# Substitutions in a nanobody against an ArpU family regulator

The target was an ArpU family transcriptional regulator from Limosilactobacillus: MGVLFQFQPINKQATAANVRQFFKRDVEKLEQLAGSSLSDIYHSPSFDGVASHTNYLNNTETQVLKAIDARKELCLIVQAITACTETSRTILISKYINHLPMFRIEQLIGYGSSQTKVKQRTALFEFADHYATYGRDLRVKA

The starting nanobody, numbered sequentially rather than by an antibody scheme, was: EVQLVESGGGLVQAGGSLRLSCVASGITISSRLMAWYRQPPGNERDWVATILGGIPTYADSVKGRFTVSRDNAKNTLYLQMNSLEPEDTATYYCWDQKSDIWGQGTLVTVSS

The two are predicted to dock like this:
Amino acid sequence: MGVLFQFQPINKQATAANVRQFFKRDVEKLEQLAGSSLSDIYHSPSFDGVASHTNYLNNTETQVLKAIDARKELCLIVQAITACTETSRTILISKYINHLPMFRIEQLIGYGSSQTKVKQRTALFEFADHYATYGRDLRVKA
Amino acid sequence: EVQLVESGGGLVQAGGSLRLSCVASGITISSRLMAWYRQPPGNERDWVATILGGIPTYADSVKGRFTVSRDNAKNTLYLQMNSLEPEDTATYYCWDQKSDIWGQGTLVTVSS
């Protein structure tokens, strides 16, 4: 019997709050920098959108590189959403890509209001877990 | 009609390599969000890797060992699997996000 090092659990509520803020603030900024939305990337991805866009003709090299990096980050966000389990993926796509109201999301996943809020928190945590692997670590340690 | 057909599975010794192919018809795969999943015997389907716009992402369990890529001229998605372990034994499926179509799968068996 040896010394047991307990893995510190994550704070799911604080992590969910970080993910909500990330989608509300950071994703919006990334979309502005990239000149495309999560919806654009999810529904009609194009690799040439930023690099071939005529707007960059008047931009500095720094501004062009920021747009390319922002688009790459948006692609990683979409991939983290799609890597989630089916219920979580449906919630995240519905809320952050298709912008559906919560009552529609309840109908899509087949749960009442209370259980849908629980499933939403799980979905935000799943997103943070996947996104931490290849993007930002939004998880909060307990 | 969209069809995805996987091939390249088989029996391989631990530490070996395989390359899986997913040939698409009815769509052009370039720039699309496509993914590989696997279903171990008696278990649920697990995500393995995704590619979107030339950018791959990987599950932690396969990172550094597996590589997803595509050949647009052949309309084919690949999964290069190196350093295979018995835990990689599963039926492997490719998936096209836009059409929500799955292939029929190809079985990979890794023996010790």
């Amino acid at each position: 019997m040896g010394v047991l090092f307990q893995f510190q659990p994550i704070n799911k509520q604080a992590t969910a709050a970080n993910v909500r803020q990330f989608f509300k603030r950071d994703v919006e900024k990334l979309e502005q920098l990239a000149g495309s939305s999560l919806s654009d990337i999810y529904h009609s991805p194009s690799f040439d959108g930023v690099a071939s866009h005529t707007n960059y003709l008047n931009n500095t090299e720094t501004q062009v590189l920021k747009a390319i990096d922002a688009r790459k980050e948006l692609c990683l966000i979409v991939q983290a959403i799609t890597a989630c389990t089916e219920t979580s993926r449906t919630i995240l796509i519905s809320k952050y890509i298709n912008h559906l109201p919560m009552f529609r999301i309840e109908q899509l996943i087949g749960y009442g209001s209370s259980q849908t809020k629980v499933k939403q928190r799980t979905a935000l945590f799943e997103f943070a877990d996947h996104y931490a692997t290849y993007g930002r670590d939004l998880r909060v340690k307990a | 009609e969209v069809q995805l057909v996987e091939s390249g599975g088989g029996l391989v010794q631990a530490g070996g390599s395989l390359r899986l192919s997913c040939v698409a018809s009815g769509i052009t795969i370039s720039s699309r969000l496509m993914a590989w999943y696997r279903q171990p015997p008696g278990n649920e389907r697990d995500w393995v890797a995704t590619i979107l716009g030339g950018i791959p992402t990987y599950a932690d369990s396969v990172k550094g060992r597996f590589t997803v890529s595509r050949d647009n001229a052949k309309n084919t998605l690949y999964l290069q699997m190196n350093s295979l372990e018995p835990e990689d034994t599963a039926t492997y499926y490719c998936w096209d996000q836009k059409s929500d179509i799955w292939g029929q799968g190809t079985l990979v068996t890794v023996s010790s």

All structures and binding outcomes here are computed predictions, not measurements.

1. T57A with Q97L was expected to weaken binding greatly. In the starting design, which served as the first template, T57 of CDR2 lay against target Q79 and Y134, while Q97 of CDR3 touched target Y42 and hydrogen-bonded to it. Alanine offers less surface and a leucine side chain cannot hydrogen-bond, so either could have contributed. The variant could not be placed reliably on the target.

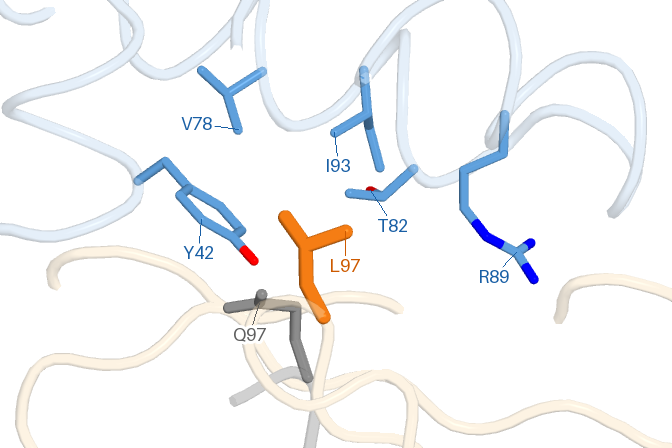
Q97L near target Y42, V78 and T82, with the old side chain gray, the new one orange and target residues blue. These views use one predicted model apiece and draw its polar contacts as dashes; the text goes by what most predictions agree on, which may be fewer bonds.

2. For L33S with T57S, predicted affinity fell far below the template's. L33 in CDR1 had rested on target T82, and T57 on target Q79 and Y134. Both serines removed nonpolar surface, a plausible cost, but no dependable complex emerged and their effects could not be separated.

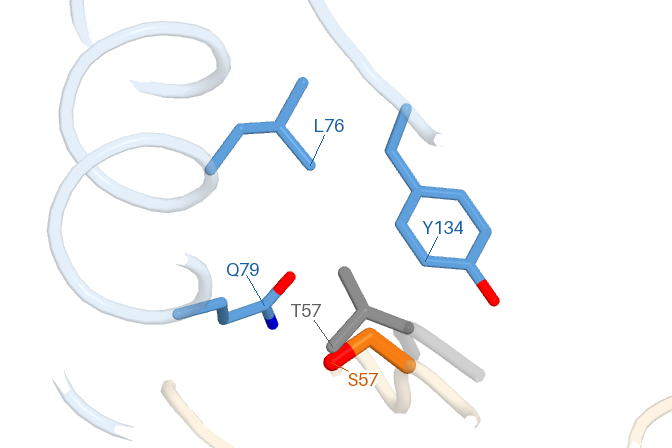
T57S beside target L76, Q79 and Y134.

3. Evaluated alone, L33Q gave a binder predicted to bind more weakly than the template. Its position on the target was uncertain. As with serine, a polar group had replaced the leucine against target T82, suggesting that this spot prefers a hydrophobic partner.

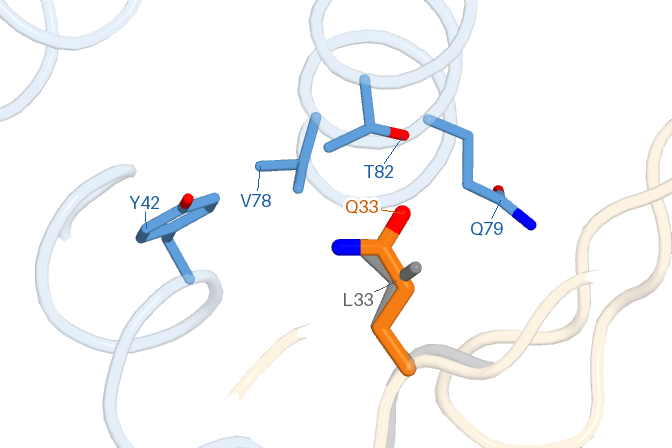
L33Q overlaid on the template's pose, near target Y42, V78, Q79 and T82.

4. After I51Y and Y58R, the binder likely bound much more loosely. These CDR2 residues had only grazed target Q79 and T133, respectively, and the variant had no well-defined docking, so the contacts explained little. A bulky ring or a new charge may have disturbed the loop itself.

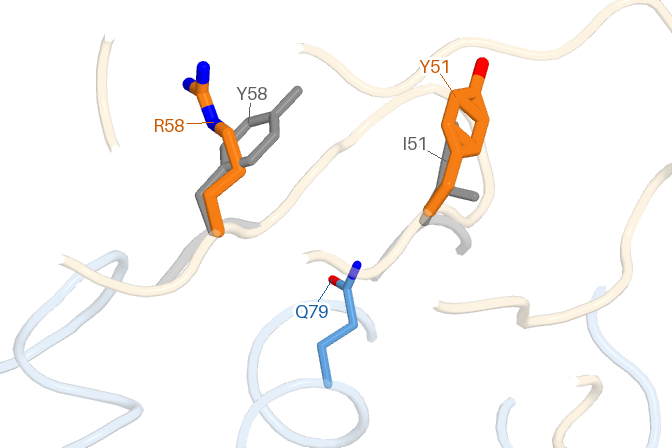
I51Y and Y58R overlaid on the template's pose, with target Q79.

5. The main point about I51S with T57I was that the pair greatly weakened the predicted interaction. I51 had been at the fringe of target Q79, whereas T57 sat directly against target Q79 and Y134. With no trustworthy arrangement to inspect, this variant alone could not show which substitution was responsible.

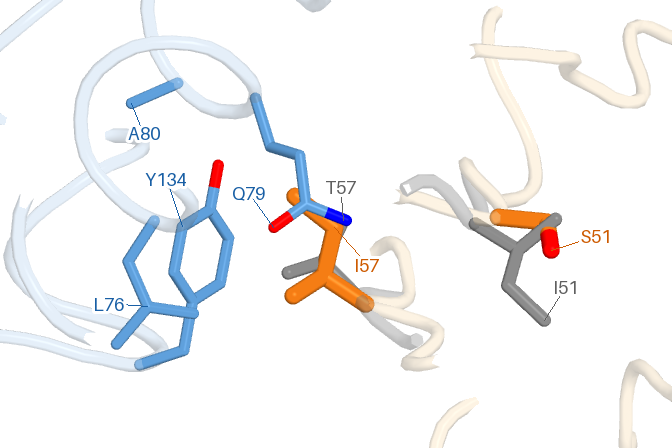
I51S and T57I overlaid on the template's pose, near target L76, Q79, A80 and Y134.

6. Once R32F and I55L were introduced, the modelled interaction weakened sharply. R32 in CDR1 had scarcely reached target P45, while I55 in CDR2 leaned on target K72 and hydrogen-bonded through its backbone to target Q79. Leucine's different branching might have unsettled that segment, though the new aromatic could equally have mattered. No convincing complex formed, and the starting design remained the template.

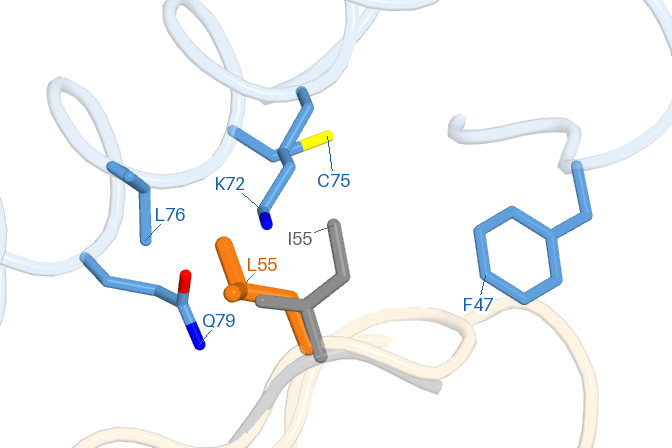
I55L overlaid on the template's pose, near target K72, C75 and Q79.

7. L52F was expected to improve binding. L52 in CDR2 had nestled among target P45, C75, V78 and Q79. Phenylalanine kept the last three and reached target I41 in place of P45, while binder T57 gained a hydrogen bond to target Q79. The larger ring probably filled this mostly nonpolar patch more fully. This variant became the template.

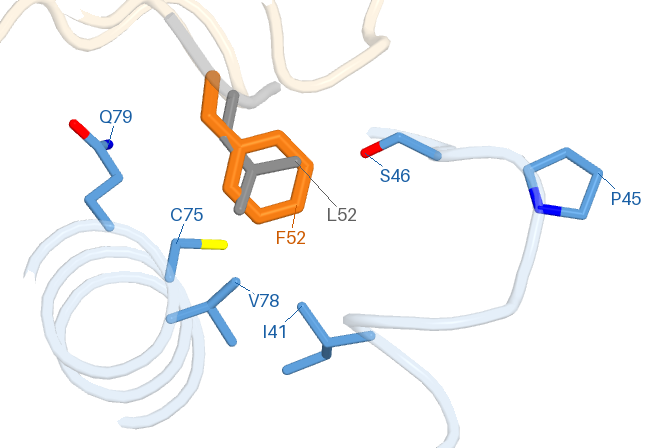
L52F among target I41, P45, C75, V78 and Q79.

8. With T57I alone, predicted affinity improved over the template. Isoleucine gave up threonine's hydrogen bond to target Q79 but still lay against target Q79 and Y134, and the backbone of binder Y58 gained a hydrogen bond to that tyrosine. Isoleucine keeps threonine's beta branch and adds hydrocarbon, which plausibly suited the aromatic neighbour. The result cast suspicion on I51S in variant 5, although the template had since changed. T57I was carried forward.

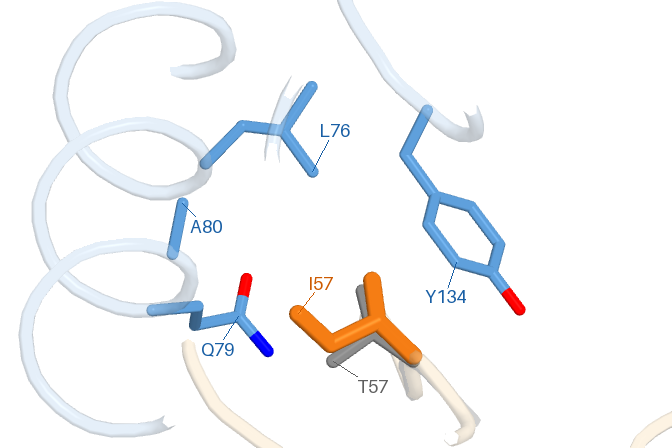
T57I beside target L76, Q79, A80 and Y134.

9. Evaluated together, F52L and G53L gave a binder predicted to bind far more strongly than the template. In CDR2, G53 had made no consistent contact, whereas L53 covered the target loop at P45, S46 and F47. The restored L52 lost target I41 but made a backbone hydrogen bond to target Q79. Elsewhere, binder S31 gained a hydrogen bond to the backbone of target P45, L33 met target T82 and I55 met target C75, while Q97 lost a bond to the backbone of target Y42. Burying the loop's proline and phenylalanine was an attractive explanation, but G53L was never tested alone, so the credit belonged to the pair. Both entered the template.

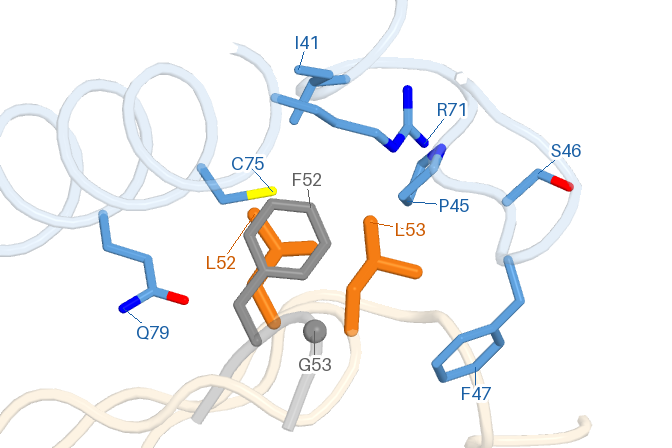
F52L and G53L with target I41, P45, S46, F47, C75 and Q79.

10. After I55T, the binder likely bound far more loosely. I55 had contacted target K72 and C75, with its backbone bonded to target Q79. The variant docked differently, putting T55 against target Q21. Threonine is also beta-branched, so branching alone seemed insufficient without isoleucine's nonpolar bulk.

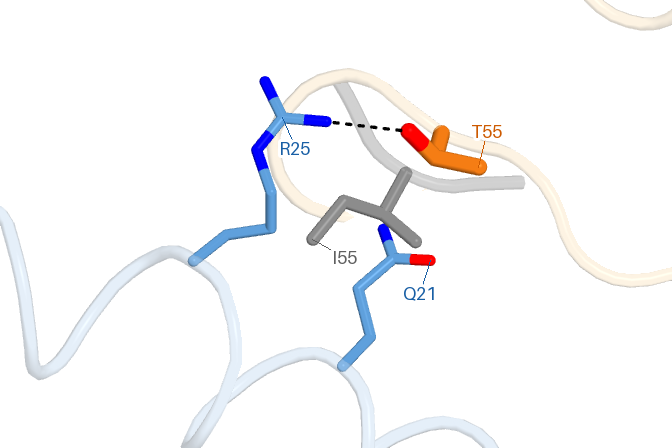
I55T near target Q21 and R25, with the template overlaid on the variant's pose.

11. The thing to know about L52M was that it greatly weakened the predicted interaction. Methionine still touched target P45, C75 and Q79, but lost target V78 and the backbone hydrogen bond to Q79. Binder S31 and L53 both let go of target P45, and L33 left target T82. New contacts from L53 to target C75 and from Q97 to the backbone of target Y42 evidently did not compensate. A flexible, unbranched chain may have seated the loop less firmly than leucine or phenylalanine.

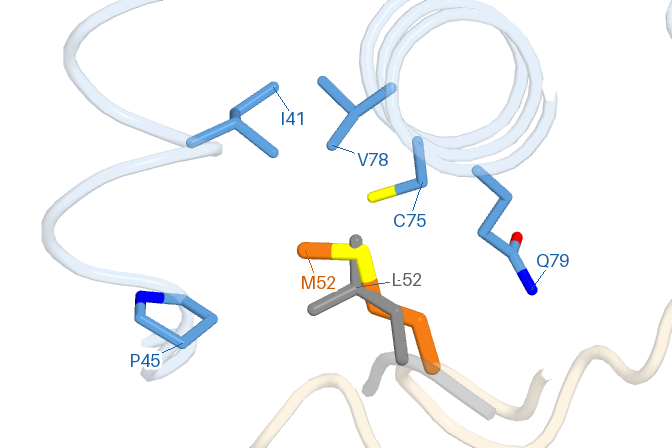
L52M among target I41, P45, C75, V78 and Q79.

12. Once S30T was introduced, the modelled interaction persisted at about the same strength. S30 in CDR1 had only brushed target F47, and threonine, with its extra methyl, made fuller contact. A backbone hydrogen bond to target Q79 also shifted from binder L52 to T50. The added contact apparently counted for little, and the substitution was not kept.

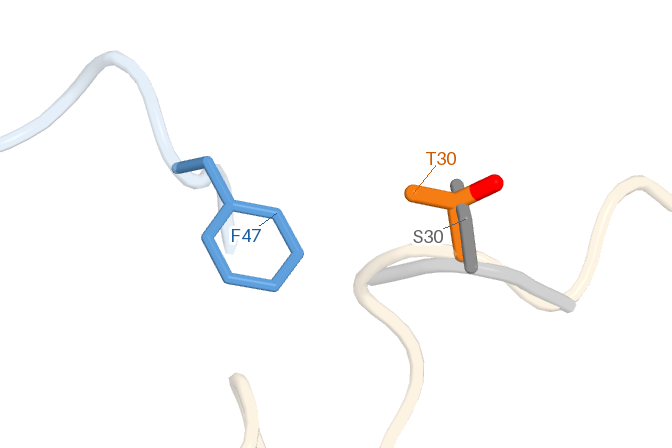
S30T beside target F47.

13. S31T was expected to leave binding essentially as it was. This CDR1 position stayed against target F47 but lost its hydrogen bond to the backbone of target P45, and binder T50 again replaced L52 as a backbone partner of target Q79. The serine's bond therefore looked dispensable, at least with threonine in its place. The template kept S31.

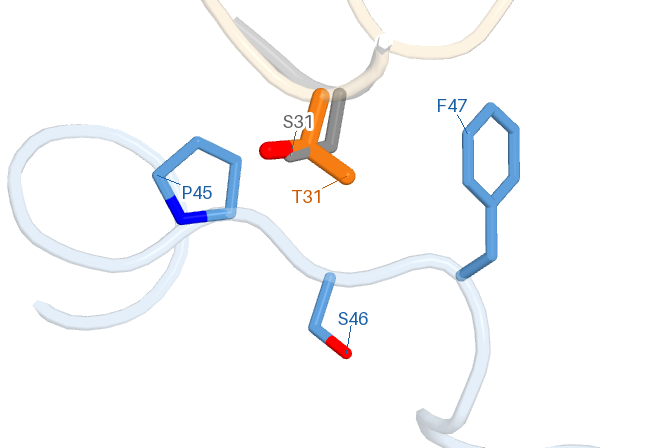
S31T beside target P45, S46 and F47.

14. For I55N, predicted affinity dropped far below the template's. The contacts with target K72, C75 and Q79 gave way to another binding arrangement, with N55 against target R25. Both polar replacements had thus relocated the binder, suggesting that a hydrophobic side chain here helped hold CDR2 on the target helix.

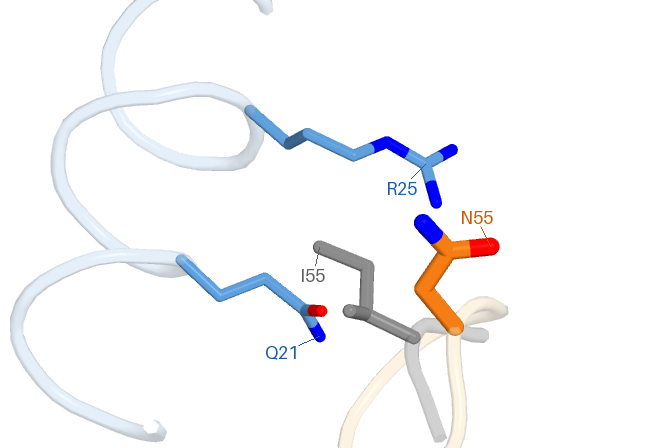
I55N near target Q21 and R25, with the template overlaid on the variant's pose.

15. On evaluation, the I57P variant was predicted to bind much more weakly than the template. I57 had rested on target Q79 and Y134, but the proline variant found no reliable placement. Proline restricts the backbone and lacks an amide hydrogen, so it may have distorted the stretch that also presents binder Y58 to target Y134.

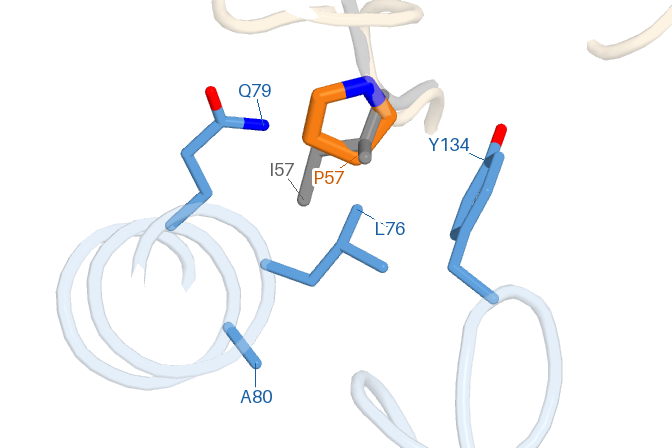
I57P overlaid on the template's pose, near target L76, Q79, A80 and Y134.

16. After I51H, the binder likely bound much less tightly. I51 had hardly touched target Q79, and the variant's docking was unresolved, so direct contacts did not explain the loss. Tyrosine and serine here had also accompanied large predicted losses, though with other substitutions. Together these suggested that I51 supports the shape of CDR2.

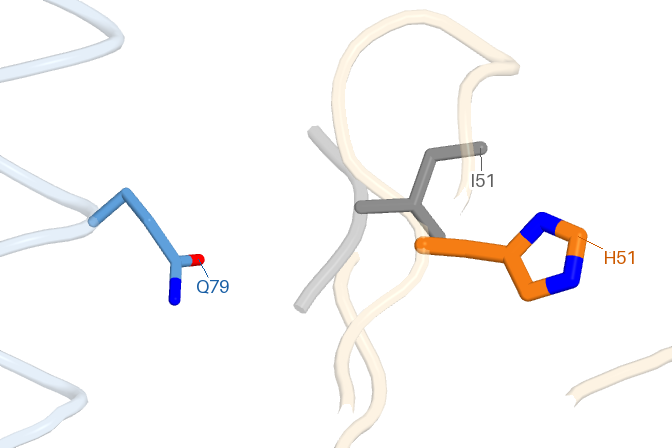
I51H with target Q79.

17. The point to note about I57F was that it weakened the predicted interaction. The ring kept isoleucine's contacts with target Q79 and Y134 and added target L76, but binder L52 lost its backbone hydrogen bond to Q79. The extra bulk may have nudged the loop away from its best fit, and I57 stayed.

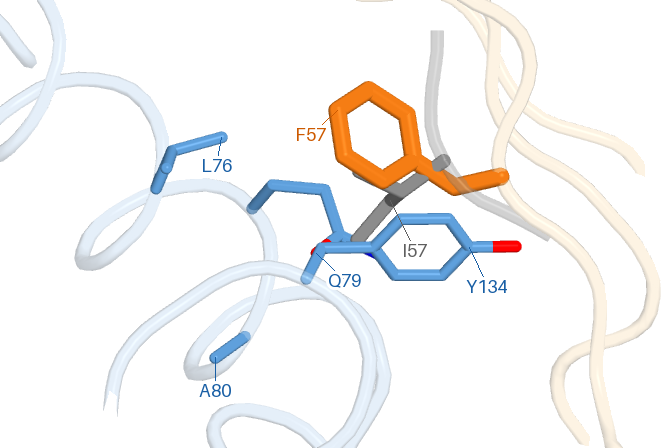
I57F beside target L76, Q79, A80 and Y134.

18. Once Q97W was introduced, the modelled interaction weakened severely. Q97 had both lain against target Y42 and hydrogen-bonded to it, whereas the variant could not be docked with confidence. Tryptophan, like the leucine in variant 1, probably could not reproduce glutamine's combination of slender reach and polar tip.

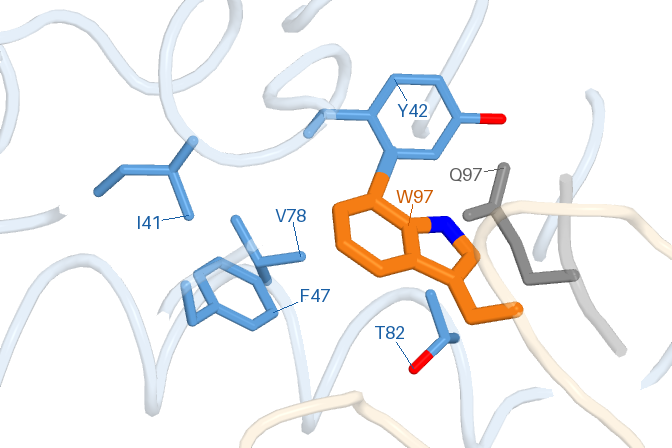
Q97W near target I41, Y42, F47, V78 and T82.

The best design was variant 9, predicted to bind far better than the start, through a confidently modelled interface. It carried G53L and T57I, with position 52 back at leucine: EVQLVESGGGLVQAGGSLRLSCVASGITISSRLMAWYRQPPGNERDWVATILLGIPIYADSVKGRFTVSRDNAKNTLYLQMNSLEPEDTATYYCWDQKSDIWGQGTLVTVSS

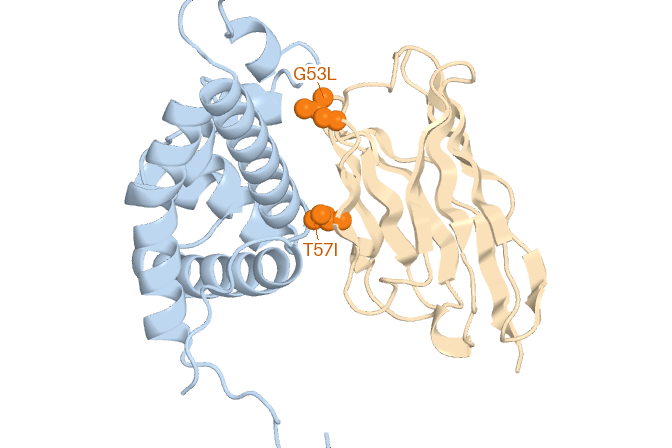
The whole final complex, with the target pale blue, the binder pale orange and the G53L and T57I side chains as orange spheres.

Against this target, the predictions favored a hydrophobic CDR2 spanning the helix around target Q79 and the target loop from P45 to F47. Binder L53 covered that loop, and L52 sat on target C75 and V78. Phenylalanine was preferred at 52 while glycine occupied 53, but was never tried beside L53. Isoleucine suited binder position 55, against target K72 and C75, and position 57, against target Q79 and Y134. Backbone hydrogen bonds to those last two target residues accompanied the packing.

Around this core, the predictions favored keeping binder L33 on target T82, Q97 bonded to target Y42, and I51 despite its slight contact. Framework residues Y37, W47, D60 and K63 also met the target but were never varied, while threonine at binder position 30 or 31 made little difference. The changes to avoid were polar side chains at binder positions 33 and 55, methionine at 52, proline or phenylalanine at 57, histidine at 51 and tryptophan at 97.